# Fitting a nanobody to a surface of strands and loops

A protein surface made of strands and loops poses a mixed chemical problem. Its nonpolar side chains favor burial, but its polar groups give up water at a cost that a partner must repay with hydrogen bonds. The site considered here lay on 1-(5-phosphoribosyl)-5-((5-phosphoribosylamino)methylideneamino)imidazole-4-carboxamide isomerase from Pseudomonadota, and the binder was a nanobody of 112 residues.

Target sequence, possibly a single domain: MKNTAPTKVHLHKKSKILNIAFAHKSYQLPAEFLRVHSPSAEAQGYDQVVLVTGKMDVGIKELELSGNYGIRITFDDGHDTGIFTWNYLADLGENQKALWDTYLKKLEEENQSRDPHTQPLFFTPQSP

Starting nanobody: EVQLVESGGGLVQAGGSLRLSCVASGITDTDNLMAWYRQPPGNERDWVATILDGLTDYADSVKGRFTVSRDNAKNTLYLQMNSLEPEDTATYYCWDALNKIWGQGTLVTVSS

Backbone model:
């Protein structure tokens, strides 16, 4: 785990981008991307992935180190329970395009939106 | 080539304070993730504190007593250790995540 520690972390609040550099590569991770992939309590059904919606306007409020292995990200929607390990951040960066495309496809399949102000409320039972 | 040299260790009575220094020679970006670890006699090396871009975190056992800081102009990492306890006795090492190097360590002995 120590082998993947970053060399720099820079938060761009206005553009809502987390810039993270490792020895071999750097990534620019949008706040919404991080928010919808947060390893948080919203994924408490660890046998199932919870689809997070309505977060297109979310930004990052602050970063806190968690030991020597990652960061806690506090989002401006109040979500602060996710600890992003350095390995996870690197995985997110390396697979950013594919993960984002998968997320968008899942939203469409479940008739959901990134837009926090659009509420296409269909009474669809949520069952595992 | 980057080298890390710790200093400031010594013998101190319980309740006392010490400030450790870690000087980096050979030019590196001073914004690297750097950390302090300690190795108590006969035990494994344990994490103590981390600093990255001004963000800090601490092991629970030292939180509130130890403070990590950095002087970028001097390429120096500090560990201010207050309210020392005998369990803090260890060799203290600094670590540079970019270069993946350790210092040689500085011994801290806290007497009862």
């Amino acid at each position: 785990m120590k082998n993947t520690a970053p060399t720099k972390v820079h938060l761009h609040k206005k553009s809502k981008i987390l810039n993270i550099a490792f020895a071999h590569k750097s990534y620019q991770l949008p706040a919404e991307f991080l928010r919808v992939h947060s390893p948080s309590a919203e994924a408490q059904g660890y046998d199932q992935v919870v689809l997070v919606t309505g977060k297109m306007d979310v930004g990052i409020k602050e970063l806190e180190l968690s030991g020597n292995y990652g960061i806690r990200i506090t989002f401006d929607d109040g979500h602060d329970t996710g600890i992003f390990t350095w390995n996870y951040l690197a995985d997110l960066g390396e697979n950013q395009k594919a993960l984002w495309d998968t997320y968008l496809k899942k939203l469409e399949e479940e008739n959901q939106s990134r837009d926090p102000h659009t509420q296409p409320l269909f009474f669809t039972p949520q069952s595992p | 080539e980057v080298q890390l040299v710790e200093s400031g260790g010594g013998l101190v009575q319980a309740g006392g304070s010490l400030r450790l220094s870690c000087v980096a020679s050979g030019i590196t970006d001073t914004d690297n993730l750097m950390a302090w670890y300690r190795q108590p006699p006969g035990n494994e090396r344990d994490w103590v504190a981390t600093i990255l871009d001004g963000l800090t975190d601490y092991a629970d056992s030292v939180k509130g007593r130890f403070t990590v800081s950095r002087d970028n102009a001097k390429n120096t990492l500090y560990l201010q250790m207050n309210s020392l306890e005998p369990e803090d006795t260890a060799t203290y090492y600094c670590w540079d995540a970019l270069n993946k190097i350790w210092g040689q360590g500085t011994l801290v002995t806290v007497s009862s």

All structures and all changes in binding were computed predictions, and none was checked by experiment. Residues are numbered sequentially along each chain, not by an antibody scheme, and CDR1 to CDR3 are the nanobody's recognition loops. Each trial was built on and compared with the current lead, initially the starting design, and its mutations were carried forward only if it did better.

## Trial 1. Positions 32 and 57

The binder received glycine in place of Asn32 in CDR1 and tyrosine in place of Asp57 in CDR2. The starting design had no reliable binding geometry, so its residues could not be assigned contacts. Predicted affinity fell. The variant's placement was also uncertain, leaving no structural explanation.

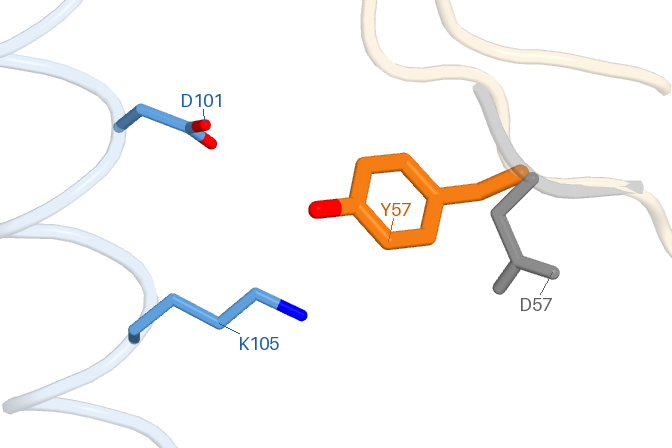
Tyrosine (orange) in place of binder Asp57 (gray) is shown near target Asp101 and Lys105 (blue), with the old binder laid onto the new pose. In every panel, a dashed line is a polar contact in that particular model; the text counts only contacts that most of the models share.

## Trial 2. Positions 33 and 56

Valine in place of Leu33 shortened a CDR1 side chain, while isoleucine in place of Thr56 removed a CDR2 hydroxyl. The predicted effect was negative, and no dependable interface emerged to show why.

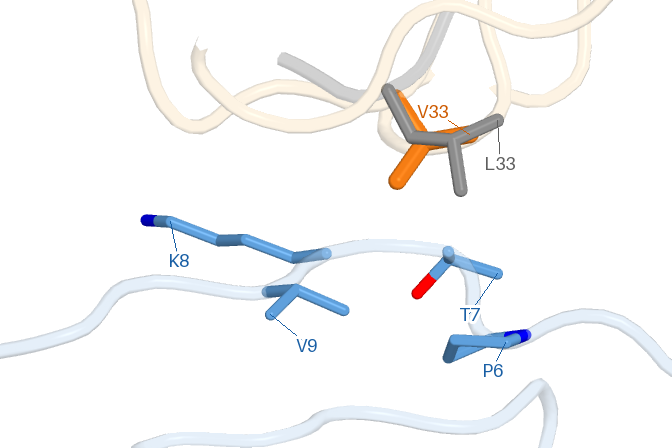
Valine in place of binder Leu33 appears near target Pro6 through Lys8 and Val9, with the old binder overlaid on the new pose.

## Trial 3. Positions 50 and 53

Two aromatic rings entered CDR2: tyrosine in place of Thr50 and phenylalanine in place of Asp53. Predicted affinity dropped. Despite the added nonpolar surface, the binder found no settled position.

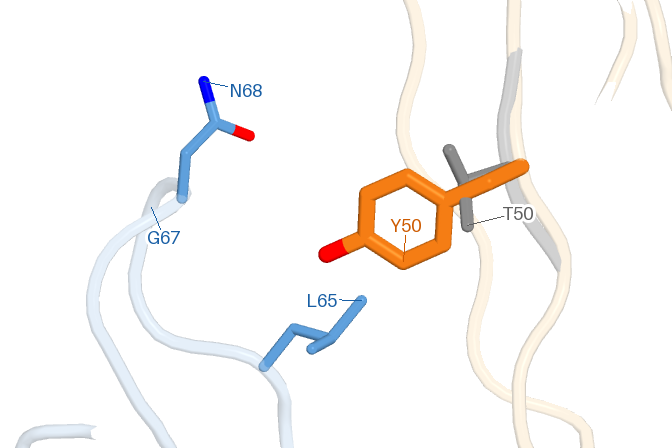
Tyrosine in place of binder Thr50 appears near target Leu65, Gly67 and Asn68, with the old binder overlaid on the new pose.

## Trial 4. Position 53

Tyrosine in place of Asp53 exchanged a small acid for a large ring. This single mutation lowered predicted affinity, and the complex remained poorly defined.

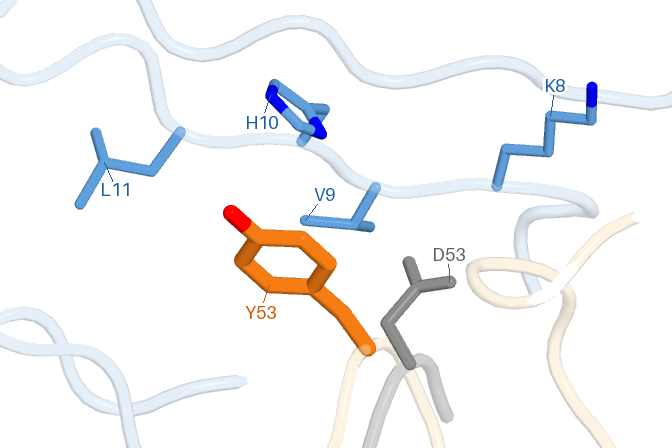
Tyrosine in place of binder Asp53 is drawn with target Lys8, Val9, His10 and Leu11.

## Trial 5. Positions 52 and 57

Glutamate in place of Leu52 put a charge at a nonpolar CDR2 position, and proline in place of Asp57 restricted the backbone. The predicted effect was negative, again without trustworthy contacts to interpret.

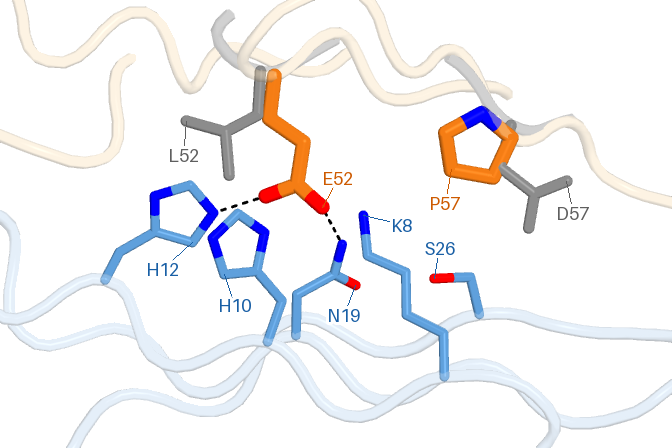
Glutamate and proline in place of binder Leu52 and Asp57 appear near target Lys8, His10 and His12, with the old binder overlaid on the new pose.

## Trial 6. Positions 29 and 50

The starting design next took leucine in place of Asp29 in CDR1 and serine in place of Thr50 in CDR2. Predicted affinity rose sharply, and this variant became the current lead.

A well-defined interface now appeared. Binder Ser50 hydrogen-bonded to the backbone of target Gly67 and rested against Asn68, whereas binder Leu29 made no lasting contact. Serine may have fitted this target loop more easily than branched threonine, but this trial alone could not divide the credit.

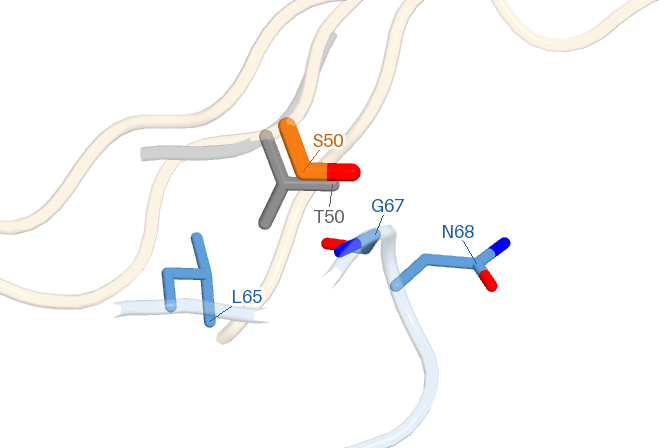
Serine in place of binder Thr50 is drawn with target Leu65, Gly67 and Asn68.

## Trial 7. Position 98

Glutamine was put in place of Leu98, a CDR3 residue that lay against target Thr7 and Ala23. Predicted affinity fell steeply.

Gln98 kept only the Thr7 contact. Binder Asn32 lost its packing and backbone hydrogen bond with Thr7, and binder Leu33 shifted from target Pro6 to Ala5. A polar amide probably suited this patch less well than leucine, unsettling CDR1 too.

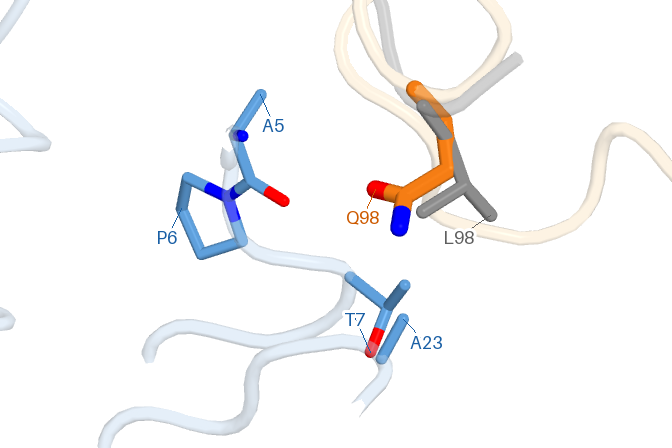
Glutamine in place of binder Leu98 is drawn with target Ala5, Pro6, Thr7 and Ala23.

## Trial 8. Positions 55 and 56

CDR2 received valine in place of Leu55, which contacted target Leu63 and Leu65, and phenylalanine in place of Thr56, which grazed Leu65. The predicted effect was strongly negative, and the binder's position became uncertain. Valine may have been too short to reach the target leucines, although the new ring could equally have interfered.

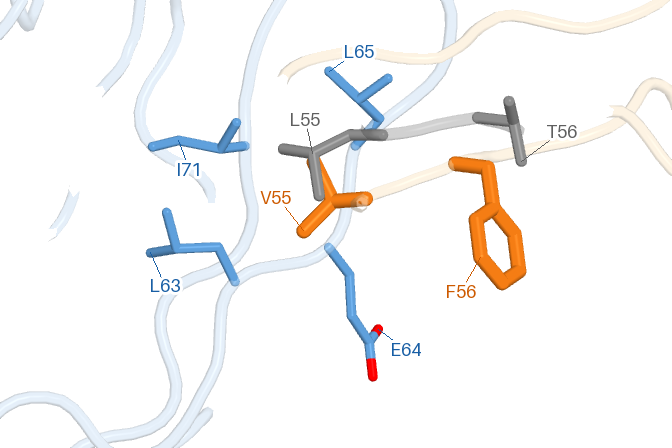
Valine and phenylalanine in place of binder Leu55 and Thr56 are drawn with target Leu63, Glu64, Leu65 and Ile71.

## Trial 9. Positions 32 and 98

Lysine in place of Asn32 accompanied isoleucine in place of Leu98. Both old residues touched target Thr7, with Asn32 also bonding to it backbone to backbone and Leu98 also reaching target Ala23. Predicted affinity declined.

Lys32 had no stable partner, Ile98 touched only Thr7, and binder Leu33 and Leu52 both left target Pro6. Either mutation might have disturbed the alignment along this strand.

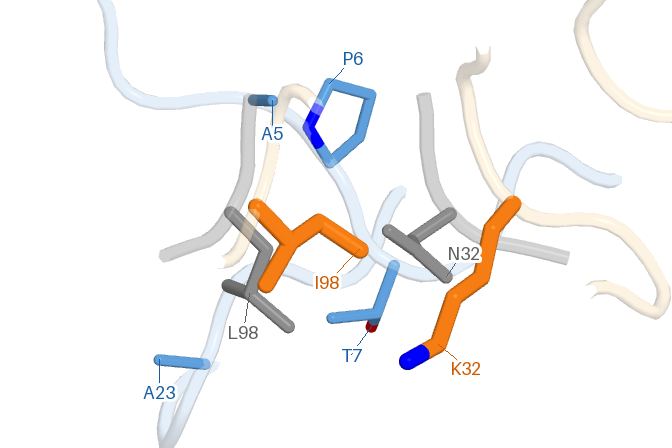
Isoleucine and lysine in place of binder Leu98 and Asn32 are drawn with target Ala5, Pro6, Thr7 and Ala23.

## Trial 10. Positions 50 and 52

Phenylalanine went in place of Ser50, beside target Gly67 and Asn68, and methionine in place of Leu52, which nestled among target Pro6, Val9, Leu65 and Trp86. A large fall in predicted affinity followed, with no reliable pose. The ring lacked serine's hydroxyl and may have crowded the loop, but methionine's share was unknown.

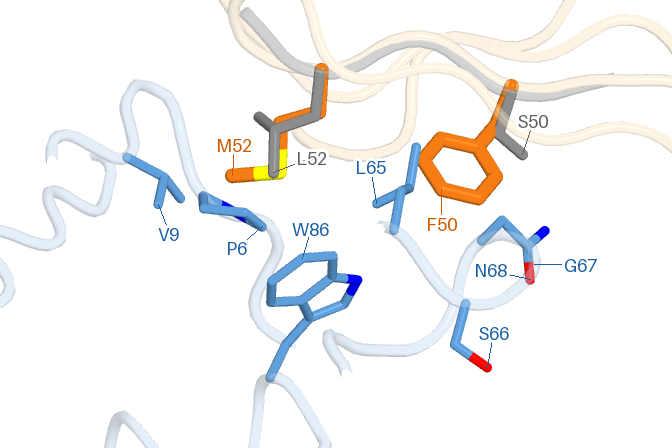
Methionine and phenylalanine in place of binder Leu52 and Ser50 are laid onto the earlier pose near target Pro6, Val9, Leu65, Gly67 and Trp86.

## Trial 11. Positions 32 and 50

Histidine in place of Asn32 and threonine in place of Ser50 altered residues that bonded to the target backbone at Thr7 and Gly67, respectively. Predicted affinity dropped sharply. The interface was no longer well defined, so contacts could not identify the cause.

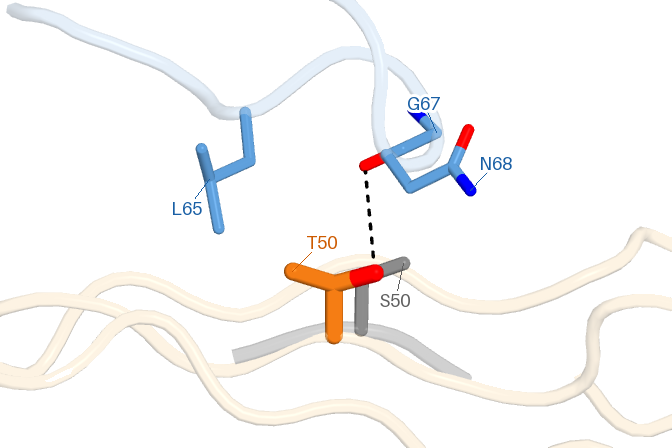
Threonine in place of binder Ser50 is drawn with target Leu65, Gly67 and Asn68.

## Trial 12. Position 52

Threonine in place of Leu52 changed only the residue lying among target Pro6, Val9, Leu65 and Trp86. The predicted effect was large and negative, and the binder lost its defined placement. A shorter, polar side chain probably could not fill this hydrophobic cluster.

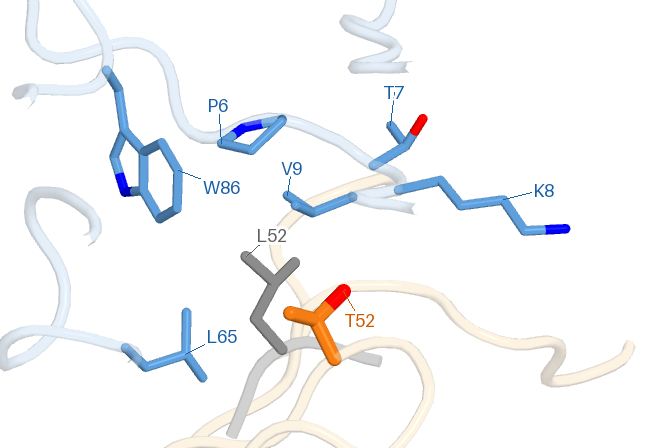
Threonine in place of binder Leu52 is drawn with target residues including Pro6, Val9, Leu65 and Trp86.

## Trial 13. Positions 53 and 57

Tryptophan was put in place of Asp53, which brushed target Lys8 and Val9. Threonine went in place of Asp57, which touched target Leu65 and Gly67 and hydrogen-bonded to the latter's backbone. Predicted affinity fell greatly, and no dependable pose remained. Bulk at 53 or loss of the bond at 57 could have been responsible.

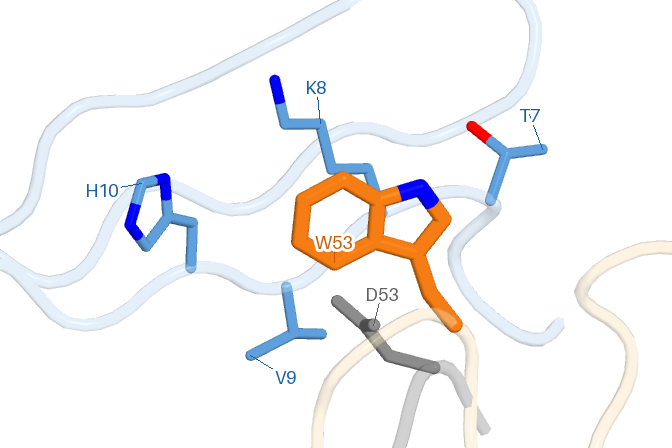
Tryptophan in place of binder Asp53 is drawn with target Thr7, Lys8, Val9 and His10.

## Trial 14. Positions 50 and 100

Threonine in place of Ser50, at target Gly67 and Asn68, was paired with glutamine in place of Lys100, a CDR3 residue resting on target Asn3. The predicted effect was negative.

Thr50 kept the Gly67 bond and added contact with target Leu65. However, Gln100 only skimmed Asn3, and binder Leu52 lost target Pro6, suggesting that the binder had shifted.

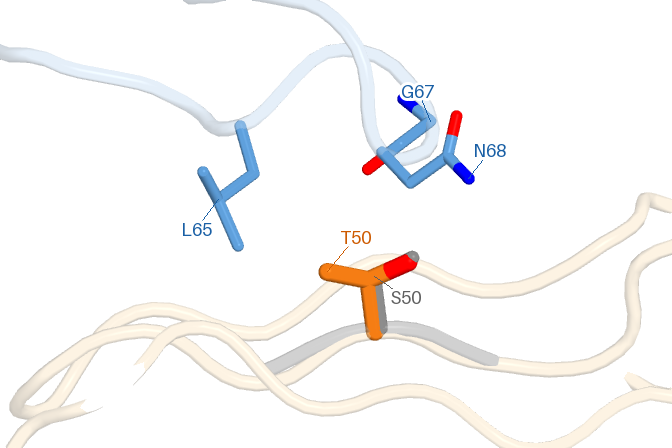
Threonine in place of binder Ser50 appears beside target Leu65, Gly67 and Asn68.

## Trial 15. Position 50

Threonine in place of Ser50 was now tried alone, adding a methyl group beside target Gly67 and Asn68. Predicted affinity fell.

Thr50 preserved serine's contacts and reached target Leu65, but binder Leu33, Leu98 and Lys100 parted from target Pro6, Ala23 and Asn3, respectively. The methyl may have nudged the binder out of alignment. Because this variant still had a defined pose, His32 probably deepened the loss in trial 11. It also differed from the starting design only by Leu29, which suggested that Leu29 had helped indirectly in trial 6.

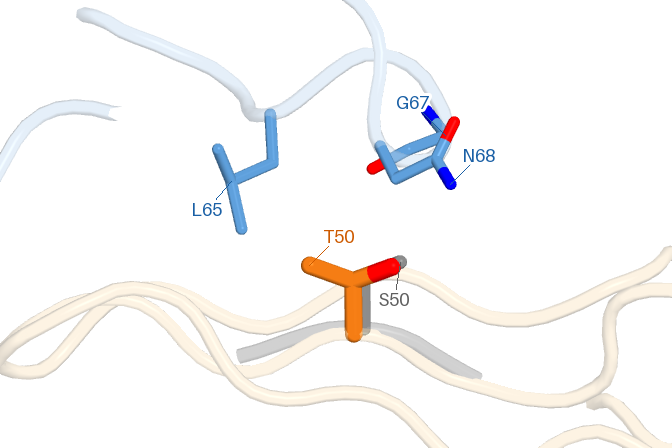
Threonine in place of binder Ser50 is shown with target Leu65, Gly67 and Asn68.

## Trial 16. Positions 50 and 51

Lysine went in place of Ser50, the partner of target Gly67, and valine in place of Ile51, which lightly touched target Leu65. The predicted effect was strongly negative, and the binding geometry became uncertain. A long, charged side chain plausibly fitted poorly where even threonine was disfavored, though valine was not tested separately.

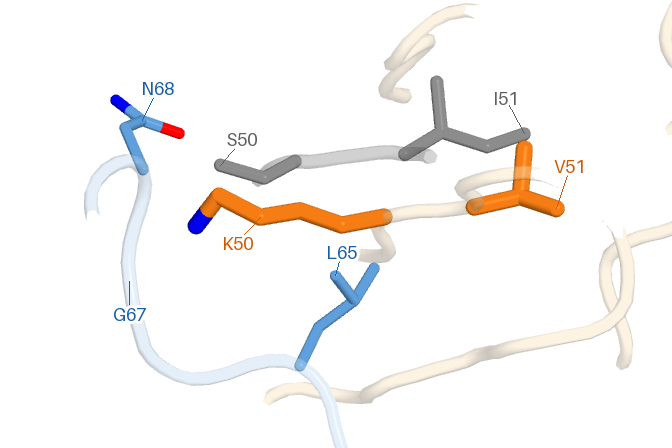
Lysine and valine in place of binder Ser50 and Ile51 are drawn with target Leu65, Gly67 and Asn68.

## Trial 17. Position 53

Serine was put in place of Asp53, which made only glancing contact with target Lys8 and Val9. Predicted affinity rose, and Ser53 joined Leu29 and Ser50 in the current lead.

Ser53 lay against Val9 and hydrogen-bonded to its backbone. Binder Asp31 gained contact with Lys8, while binder Lys100 left target Asn3. A small, neutral hydroxyl probably approached this strand more easily than aspartate or the aromatic rings tried earlier.

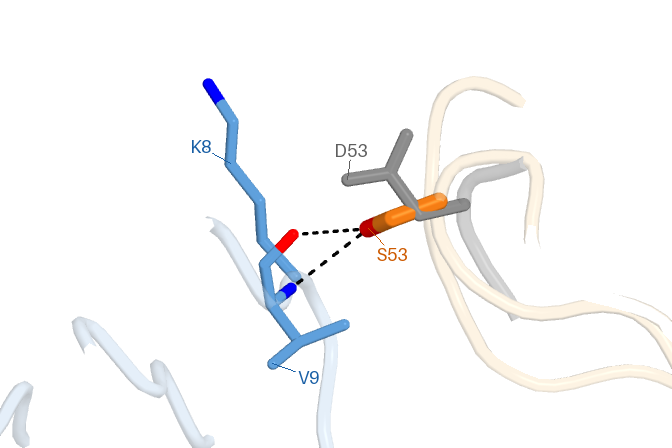
Serine in place of binder Asp53 is drawn with target Lys8 and Val9.

## Trial 18. Positions 30 and 54

Glycine in place of Thr30 in CDR1 and aspartate in place of Gly54 in CDR2 changed residues with no persistent target contact. The predicted effect was positive, and both mutations entered the current lead. Neither new residue engaged the target steadily, so contacts did not explain the gain; altered loop conformation was one possibility.

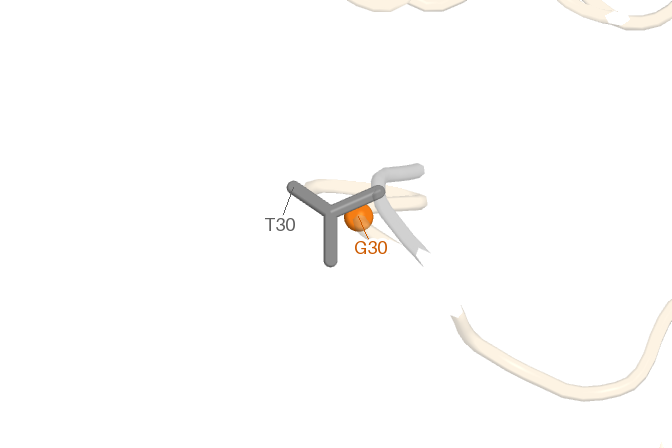
Glycine in place of binder Thr30 is shown with no target residue close enough to draw.

## Trial 19. Positions 31 and 57

Tyrosine went in place of Asp31, which lay against target Lys8, and glutamine in place of Asp57, which touched target Leu65 and bonded to the Gly67 backbone. Predicted affinity fell steeply.

Tyr31 still touched Lys8, Gln57 bonded to the backbones of target Leu65, Ser66 and Gly67, and binder Ser50 gained a bond to target Asn68. Yet binder Asn32 lost its packing against target Thr7, and binder Leu33 lost both its packing and its backbone bond with target Pro6. The new hydrogen bonds apparently could not compensate for loosening CDR1.

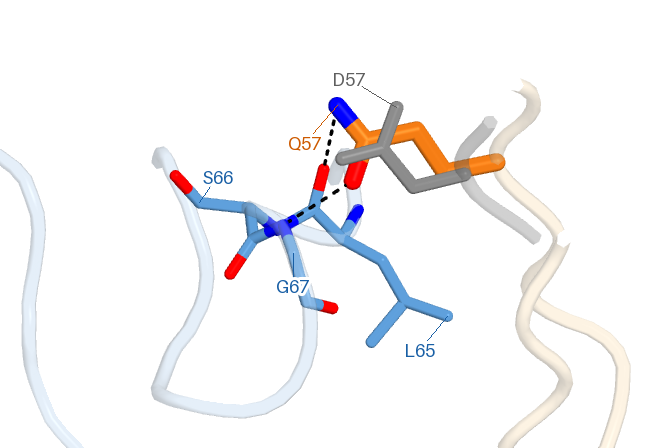
Glutamine in place of binder Asp57 is drawn with target Leu65, Ser66 and Gly67.

## The resulting design

The best design came from trial 18 and carried Leu29, Gly30, Ser50, Ser53 and Asp54. Its predicted affinity was far above that of the start, and its interface was modelled with confidence.

Final nanobody: EVQLVESGGGLVQAGGSLRLSCVASGITLGDNLMAWYRQPPGNERDWVASILSDLTDYADSVKGRFTVSRDNAKNTLYLQMNSLEPEDTATYYCWDALNKIWGQGTLVTVSS

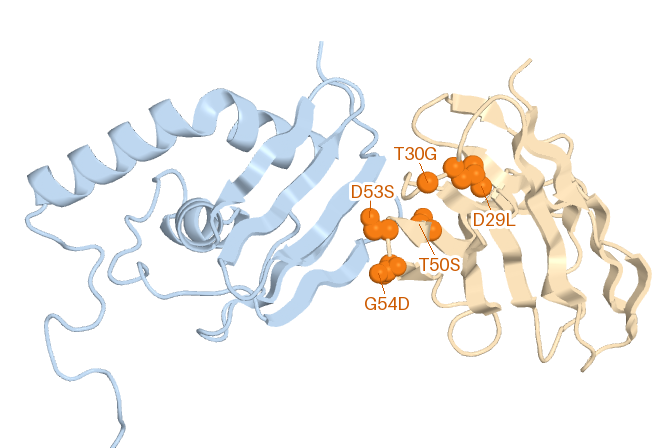
The whole final complex shows the target in pale blue and the binder in pale orange, with side chains that differ from the start as orange spheres.

## What the predictions favored

The predictions favored a nonpolar center built from leucines. Binder Leu52 lay among target Pro6, Val9, Leu65 and Trp86, flanked by binder Leu33 on Pro6 and Trp86 and binder Leu55 on Val9, Leu63 and Leu65. Binder Leu98 covered target Thr7 and Ala23.

Around this center, they favored small polar residues that met the target's backbone: binder Ser50 and Asp57 at target Gly67, and binder Ser53 at target Val9. Binder Asn32 and Leu33 paired their own backbones with target Thr7 and Pro6, and binder Asp31 touched target Lys8. The binder's aromatic Tyr37, Trp47 and Trp95 bordered target Gly67 and Asn68 but were never varied. Binder Leu29, Gly30 and Asp54 came with predicted gains despite lacking steady contacts.

The clearest things to avoid, each isolated by a single mutation, were polar replacements for Leu52 or Leu98, extra bulk at 50 and an aromatic ring at 53. More broadly, the predictions disfavored added contacts at the target's Gly67 loop whenever they came at the expense of the hold on Pro6 and Thr7.